A surface where oily side chains, charged groups and the backbone of a β-strand lie side by side poses a mixed chemical problem: a binder must cover the nonpolar patches without leaving polar groups short of partners. Here that surface belongs to a bacterial methyltransferase, and the binder is a 91-residue miniprotein. All structures and outcomes below come from prediction, not from measurement.

Target sequence: MFRRVWDWLAPGGDFVFSCEHPVFTAEGSQEWYPGPGGAPLHWPVDRYFTEGRRTARFLGCDVVKYHHTLTTYVQTLLETGFVLKALVEPKPDPRLMDVPGMADELRRPMMLLLSAHKPE

Starting binder sequence: MDPEAEELLRFLLIYRRAVREARRLAGSPDAIIASAHNSGGSESALLFRIASEIDEAGFTEDEIEEVVEYYRRTRDLRRLLEFVRRRARRR

Folding the sequences together gives this model.
């Protein structure tokens, strides 16, 4: 995908890419390690350098997802020819901490954003 | 509250934040914004699309709660996207 964007983008143009974060996808189940009463104790990070297919729980269903390392995302962008302008891990809005479970979203990143520039 | 509804609410609010940040980073309408699904299915893409359209339409938190309630009844993300689009057109 990055090569296709590069080919379409005018020189001097900008490209922003979003994906699920490697910390979020690495172990694959996307379930907290449970503490007493099923409370979220720790977010597991495992098999981080084994890129590829994962099966996750989402909205009560098993779904197939793919895991890539941070290196893969960033280096593929750079090796395509882009200049990296920003890397952002969006945090939950602090005004929404009373939403059930939202405070736990501060304990690991879910999303990754990369902002890139095609040189003139 | 229903655990799946709570999960959806959190994902919609997180994805909306990500969409808003992506637009801020783009800075202009000429920038290309793209997303990748990290899933073999379409669930992450649908969630990102739904969150993007919620943000484009300017939904309030009350309207997002209605979106989650609609999902609670239907359990179908494609129908949810259609619901969001109908509400966005009526604004």
């Amino acid at each position: 995908m990055f090569r296709r964007v590069w080919d379409w983008l005018a020189p001097g143009g900008d490209f922003v890419f979003s994906c699920e974060h490697p910390v979020f996808t690495a172990e694959g189940s996307q379930e907290w390690y449970p503490g007493p009463g099923g409370a979220p104790l720790h977010w597991p990070v495992d098999r981080y350098f084994t890129e590829g297919r994962r099966t996750a729980r989402f909205l009560g269903c098993d779904v197939v997802k793919y895991h890539h390392t941070l290196t893969t995302y960033v280096q593929t962008l750079l090796e395509t020819g882009f200049v990296l302008k920003a890397l952002v891990e969006p945090k939950p809005d602090p005004r929404l901490m009373d939403v059930p479970g939202m405070a736990d979203e501060l304990r690991r990143p879910m999303m990754l954003l990369l902002s890139a520039h095609k040189p003139e | 509250m229903d655990p799946e509804a709570e999960e959806l609410l959190r994902f919609l609010l997180i994805y909306r934040r990500a969409v808003r940040e992506a637009r801020r980073l783009a800075g202009s309408p000429d920038a290309i914004i793209a997303s990748a699904h990290n899933s073999g299915g379409s669930e992450s893409a649908l969630l990102f699309r739904i969150a993007s359209e919620i943000d484009e339409a300017g939904f309030t938190e009350d309207e997002i709660e209605e979106v989650v309630e609609y999902y609670r009844r239907t359990r179908d993300l494609r129908r949810l996207l259609e619901f969001v689009r109908r509400r966005a057109r009526r604004r």

The binder lays its first helix across the target and pairs a short strand with the target's strand around Val16. Each variant mutates the reference, meaning the best binder so far, which is initially the starting design.

Could Ala36 to Ile give the binder a tighter predicted hold on the target? No, the hold stays similar. This loop residue, just past the binder's strand, keeps its backbone hydrogen bond to target Ser18 and its contact with Phe17, while the larger side chain also reaches Met1 and Phe2. There seems to be room for the bulk but little reward, and the mutation is not kept.

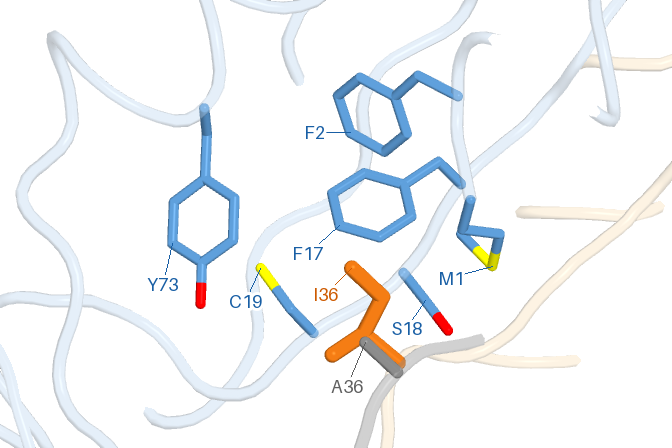
Ala36 to Ile near target Met1, Phe2, Phe17 and Ser18, with the old side chain gray, the new one orange and target residues blue. Throughout, dashed lines are the polar contacts of just the one model drawn; only those that persist from model to model count as bonds in the text.

Does the variant with Leu13 to Val, Ile14 to Pro, Ala36 to Leu and Leu47 to Ile hold on more tightly? Seemingly not; its predicted grip loosens greatly. In the first helix, Val13 no longer reaches target Val99, and Pro14 gives up Met102 and Glu105. Leu36 adds target Met1, and Ile47 stays against Phe58. Proline, which lacks the amide hydrogen a helix needs, is the likeliest culprit, though it is not tested alone.

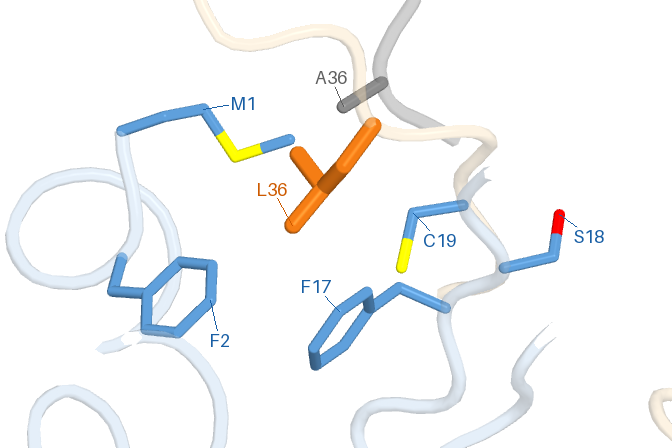
Ala36 to Leu beside target Met1, Phe17 and Ser18.

How does the Glu7 to Tyr variant stack up against the reference on predicted binding? Roughly level. Glu7, early in the first helix, lies against target Phe58 and Leu59 and hydrogen-bonds to the Leu59 backbone. Tyrosine loses that bond but extends to Met110, plausibly an even trade. The reference stands.

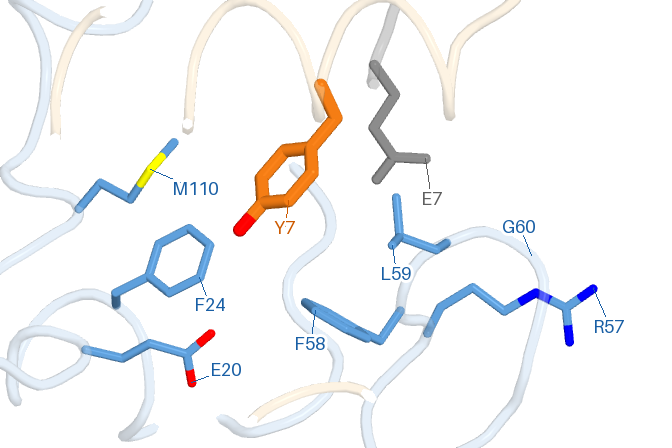
Glu7 to Tyr among target Phe58, Leu59 and Met110.

Relative to the reference, would Glu7 to Val, Ser35 to Ile, Ala36 to Gly and Asn38 to Val be expected to raise or lower binding? Lower it, most likely. The binder's loop residue Asn38 hydrogen-bonds to target Tyr73 and the backbones of Glu20 and Tyr66, whereas valine merely rests against Tyr73. Val7 loses the bond to target Leu59, Gly36 loses Phe17, and Ile35 only grazes Ser18. The combined loss of polar links and packing may explain the decline.

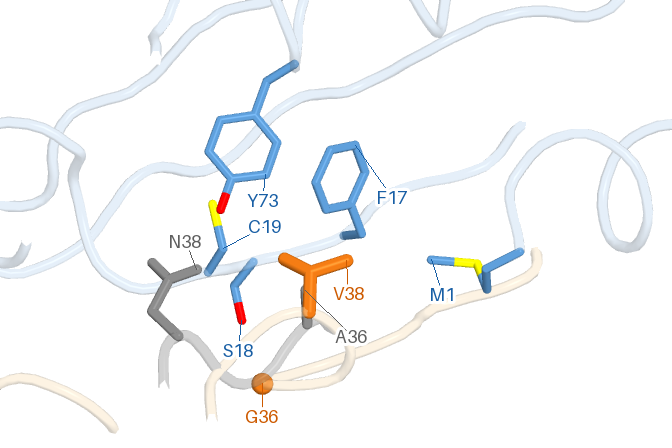
Asn38 to Val and Ala36 to Gly near target Phe17, Ser18 and Tyr73, with the old binder overlaid on the new pose.

Is the Ala26 to Leu variant predicted to be a poorer binder than the reference? Yes, a poorer binder. Ala26, late in the first helix, only brushes target Asp14 and Val16. Leucine settles against Val16, but the binder's Leu25 loses its own contact there, and Ser35 slips off target Ser18. The larger side chain may crowd its neighbors instead of filling a gap.

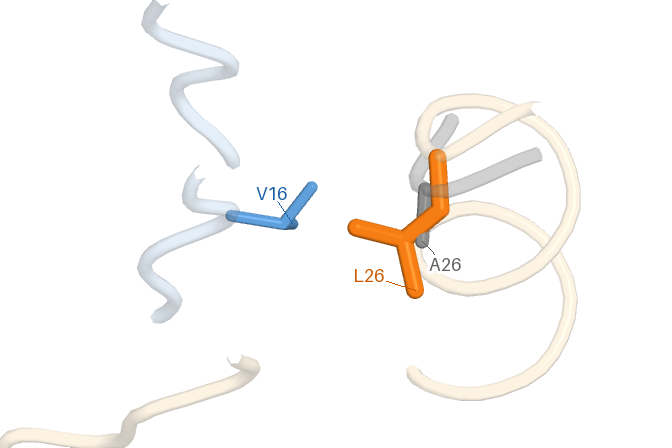
Ala26 to Leu beside target Val16.

Could Glu6 to Asp, Arg10 to Glu, Glu43 to Met and Phe48 to Tyr tighten the modelled hold? No, it stays similar, and the set is not kept. Glu10 replaces a salt bridge to target Glu105 with like charges side by side, while Asp6 still meets Pro100. In the second helix, Met43 shifts from target Val63 to Cys61, and Tyr48 gains a hydrogen bond to Glu20 and contact with Met111. Gains and losses may be cancelling.

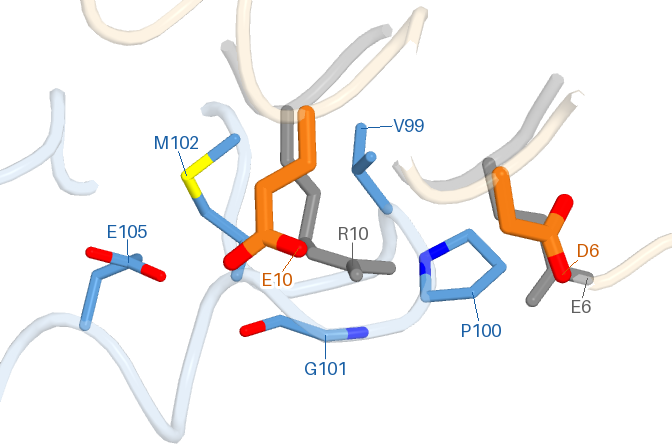
Arg10 to Glu and Glu6 to Asp near target Pro100, Gly101 and Glu105.

Does the variant with Phe48 to Tyr alone hold on more tightly? Seemingly yes, by the prediction, and it becomes the reference. Phenylalanine scarcely reaches target Ser18, whereas tyrosine hydrogen-bonds to Glu20 and lies against Met111. A ring tipped with a hydroxyl appears to suit this meeting of polar and oily surface. The result also suggests that the previous variant's other mutations, taken together, offset this benefit.

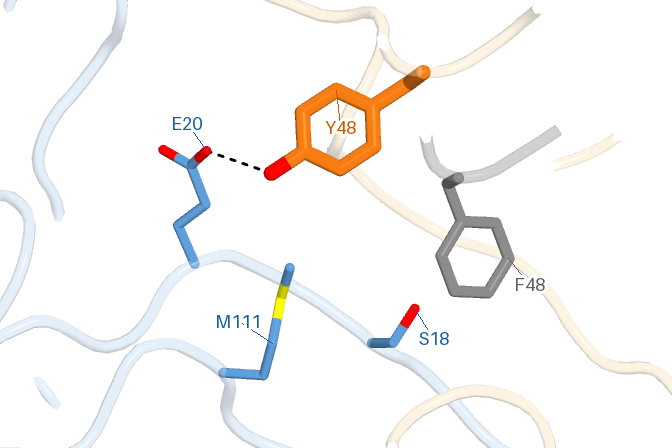
Phe48 to Tyr with target Ser18, Glu20 and Met111.

How does Ser35 to His compare with this reference on computed binding? Roughly level, so serine stays. On the binder's strand, histidine turns a simple contact with target Ser18 into hydrogen bonding and also touches Cys19. However, the binder's His37 loses its own bond to Ser18, so one partner may just be replacing another.

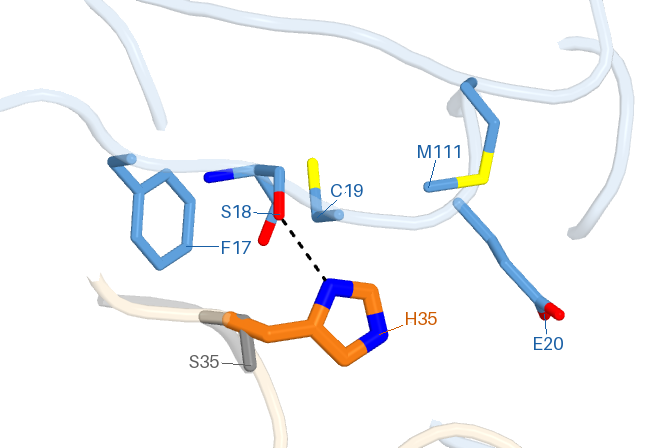
Ser35 to His near target Ser18, Cys19 and Glu20.

Would Leu8 to His be expected to raise or lower binding? Lower it, most likely, and by a wide margin. Both side chains touch target Leu59, but with histidine the binder's Glu4 loses Leu59, and Glu7 loses both Phe58 and its bond to the Leu59 backbone. A polar ring probably fits this oily spot badly and unsettles the start of the first helix.

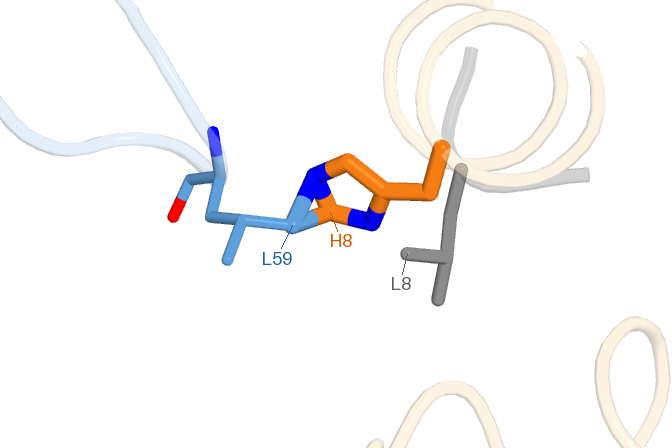
Leu8 to His beside target Leu59.

Is the variant with Glu7 to Gln, Leu13 to Val, Ala22 to Ser and Ile33 to Val a poorer predicted binder? Yes, it is poorer. Gln7 preserves glutamate's contacts, and strand position 33 stays marginal to target Val16. Val13 again falls short of target Val99, and Ser22 loosens the contact with Leu113. Thinner nonpolar packing along the first helix is a plausible cause, though no mutation is isolated.

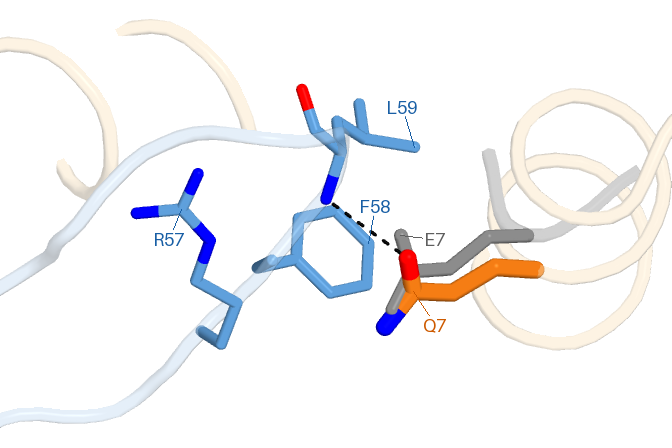
Glu7 to Gln near target Arg57, Phe58 and Leu59.

Could Tyr15 to Met, Arg17 to Phe, Ser39 to Leu and Tyr71 to Leu give a tighter predicted hold? No, a far looser one. Arg17, in the first helix, hydrogen-bonds to the backbone of target Lys91 and forms a salt bridge with Asp93. Phenylalanine can do neither and simply lies against Asp93 and Leu96. Met15 gains firmer contact with target Met111, Leu71 adds Cys61, and Leu39 remains peripheral. The added oily contact apparently fails to repay the lost polar links.

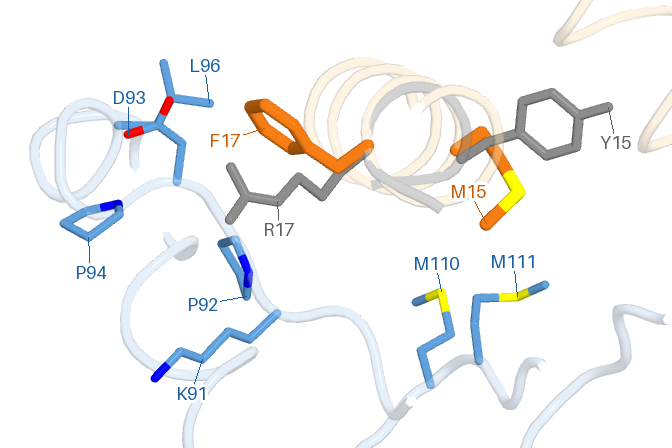
Arg17 to Phe and Tyr15 to Met near target Lys91, Asp93, Leu96 and Met111.

Does the Ile32 to Leu variant hold on more tightly? Seemingly not; its modelled grip stays similar, and the reference is unchanged. Leucine loses target Leu9 but keeps Val5, Phe15 and the backbone hydrogen bonds to Asp14 and Val16. With the strand pairing intact, either oily shape appears to serve.

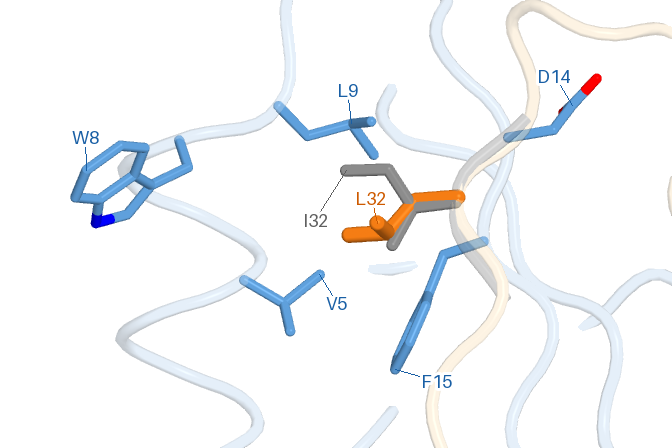
Ile32 to Leu among target Val5, Leu9 and Phe15.

How does Ala18 to Val stack up on predicted binding? Roughly level, so alanine stays. Both residues, midway along the first helix, touch target Pro90 and Met111. Valine reaches no new partner, while the binder's Arg17 loses its bond to target Lys91 and Ala22 loses Leu113. The extra bulk seems tolerated but unproductive.

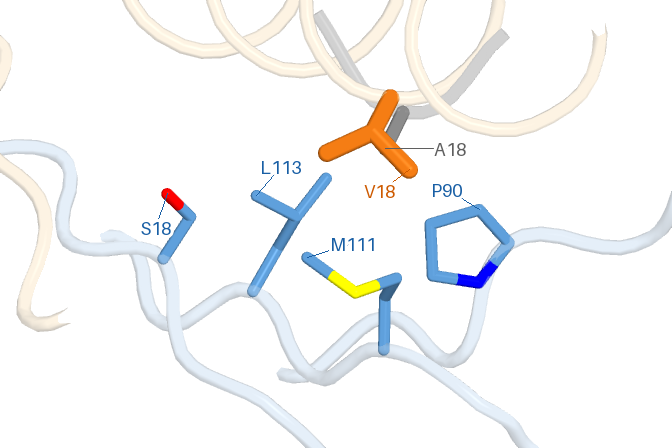
Ala18 to Val near target Pro90, Met111 and Leu113.

Would Glu6 to Gln, Arg17 to Gln, Ile32 to Leu and Gly41 to Tyr be expected to raise or lower binding? Raise it, most likely, and all are carried into the new reference. Gln17 gives up the salt bridge but hydrogen-bonds to the backbones of target Lys91 and Asp93 and rests on Pro92, so this position may need hydrogen bonding more than charge. Gln6 still touches target Pro100, while Tyr41 loses glycine's backbone bond to Val64 and finds no lasting partner. Elsewhere, the binder's Phe11 gains target Phe24 and Met110. Leu32 made little difference alone, and the credit cannot be assigned to any one mutation.

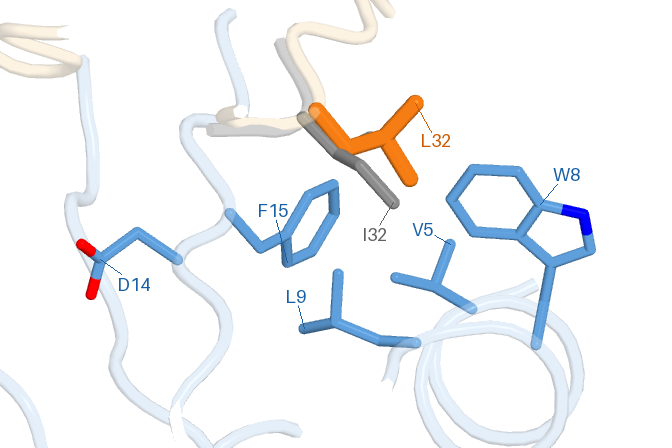
Ile32 to Leu with target Val5, Asp14 and Phe15.

Is the variant with Ala18 to Ser, Glu21 to Lys, Leu25 to Ile and Glu43 to Arg predicted to bind more poorly? Yes, much more poorly. Ile25 loses target Val16, Arg43 loses Phe58, and the binder's Phe11 comes away from Phe24 and Met110. Ser18 puts a hydroxyl against the target's nonpolar Pro90 and Met111, while Lys21 keeps Val88 and Leu113 with its charge reversed. Disturbed packing may be responsible, but the causes cannot be separated.

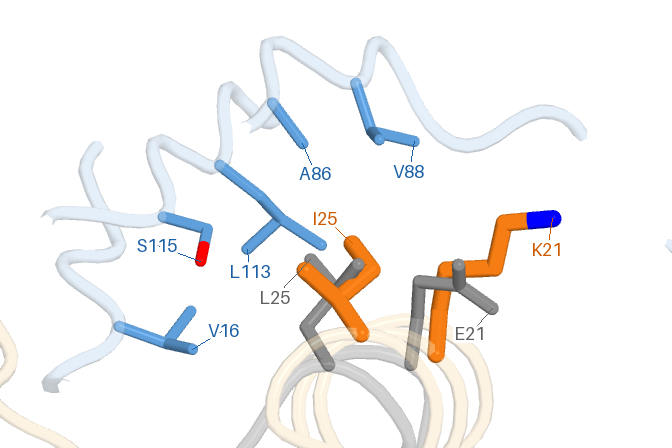
Leu25 to Ile and Glu21 to Lys near target Val16, Val88 and Leu113.

Could His37 to Phe give the binder a tighter predicted hold? Yes, a tighter hold, and the mutation is kept. In the loop after the strand, histidine touches target Glu20 and Met111, whereas phenylalanine retains only Glu20. The binder's Tyr15 gains target Met110, and Tyr71 regains Leu59. The ring's own contacts do not explain the gain, which may come from the surrounding interface settling differently.

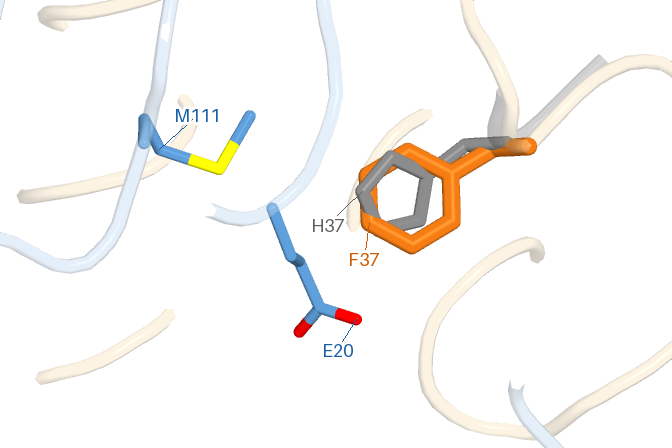
His37 to Phe beside target Glu20 and Met111.

This variant is the best overall and is predicted to bind far better than the start. It carries Gln6, Gln17, Leu32, Phe37, Tyr41 and Tyr48.

Final binder sequence: MDPEAQELLRFLLIYRQAVREARRLAGSPDALIASAFNSGYSESALLYRIASEIDEAGFTEDEIEEVVEYYRRTRDLRRLLEFVRRRARRR

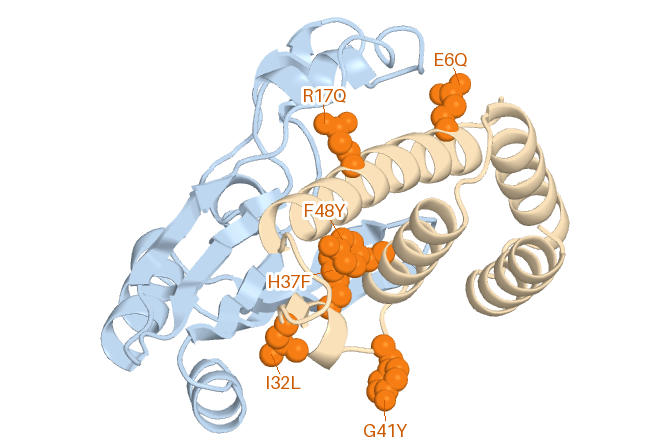
The final complex, with the target pale blue, the binder pale orange and the side chains that differ from the start as orange spheres.

Against this target, the predictions favor an unbroken first helix with a largely nonpolar face: Leu8 on target Leu59, Phe11 on Phe24, Phe58 and Met110, Leu13 and Ile14 around Met102, and Leu25 on Val16, Val88 and Leu113. Binder positions 32 to 36 supply backbone pairing with target Asp14, Val16 and Ser18, with isoleucine or leucine at 32.

Polar groups are favored where they have partners: Arg10 opposite target Glu105, a hydrogen-bond donor at 17 for the backbone around Lys91, and Tyr48 beside Met111, its hydroxyl bonding to Glu20 or, in the final model, Ser18. Phenylalanine is preferred to histidine at 37.

The predictions argue against histidine at 8 and leucine at 26. Less certainly, because these come only in combinations, they also discourage proline in the first helix, a shorter side chain at 13, and nonpolar replacements at 17 or 38.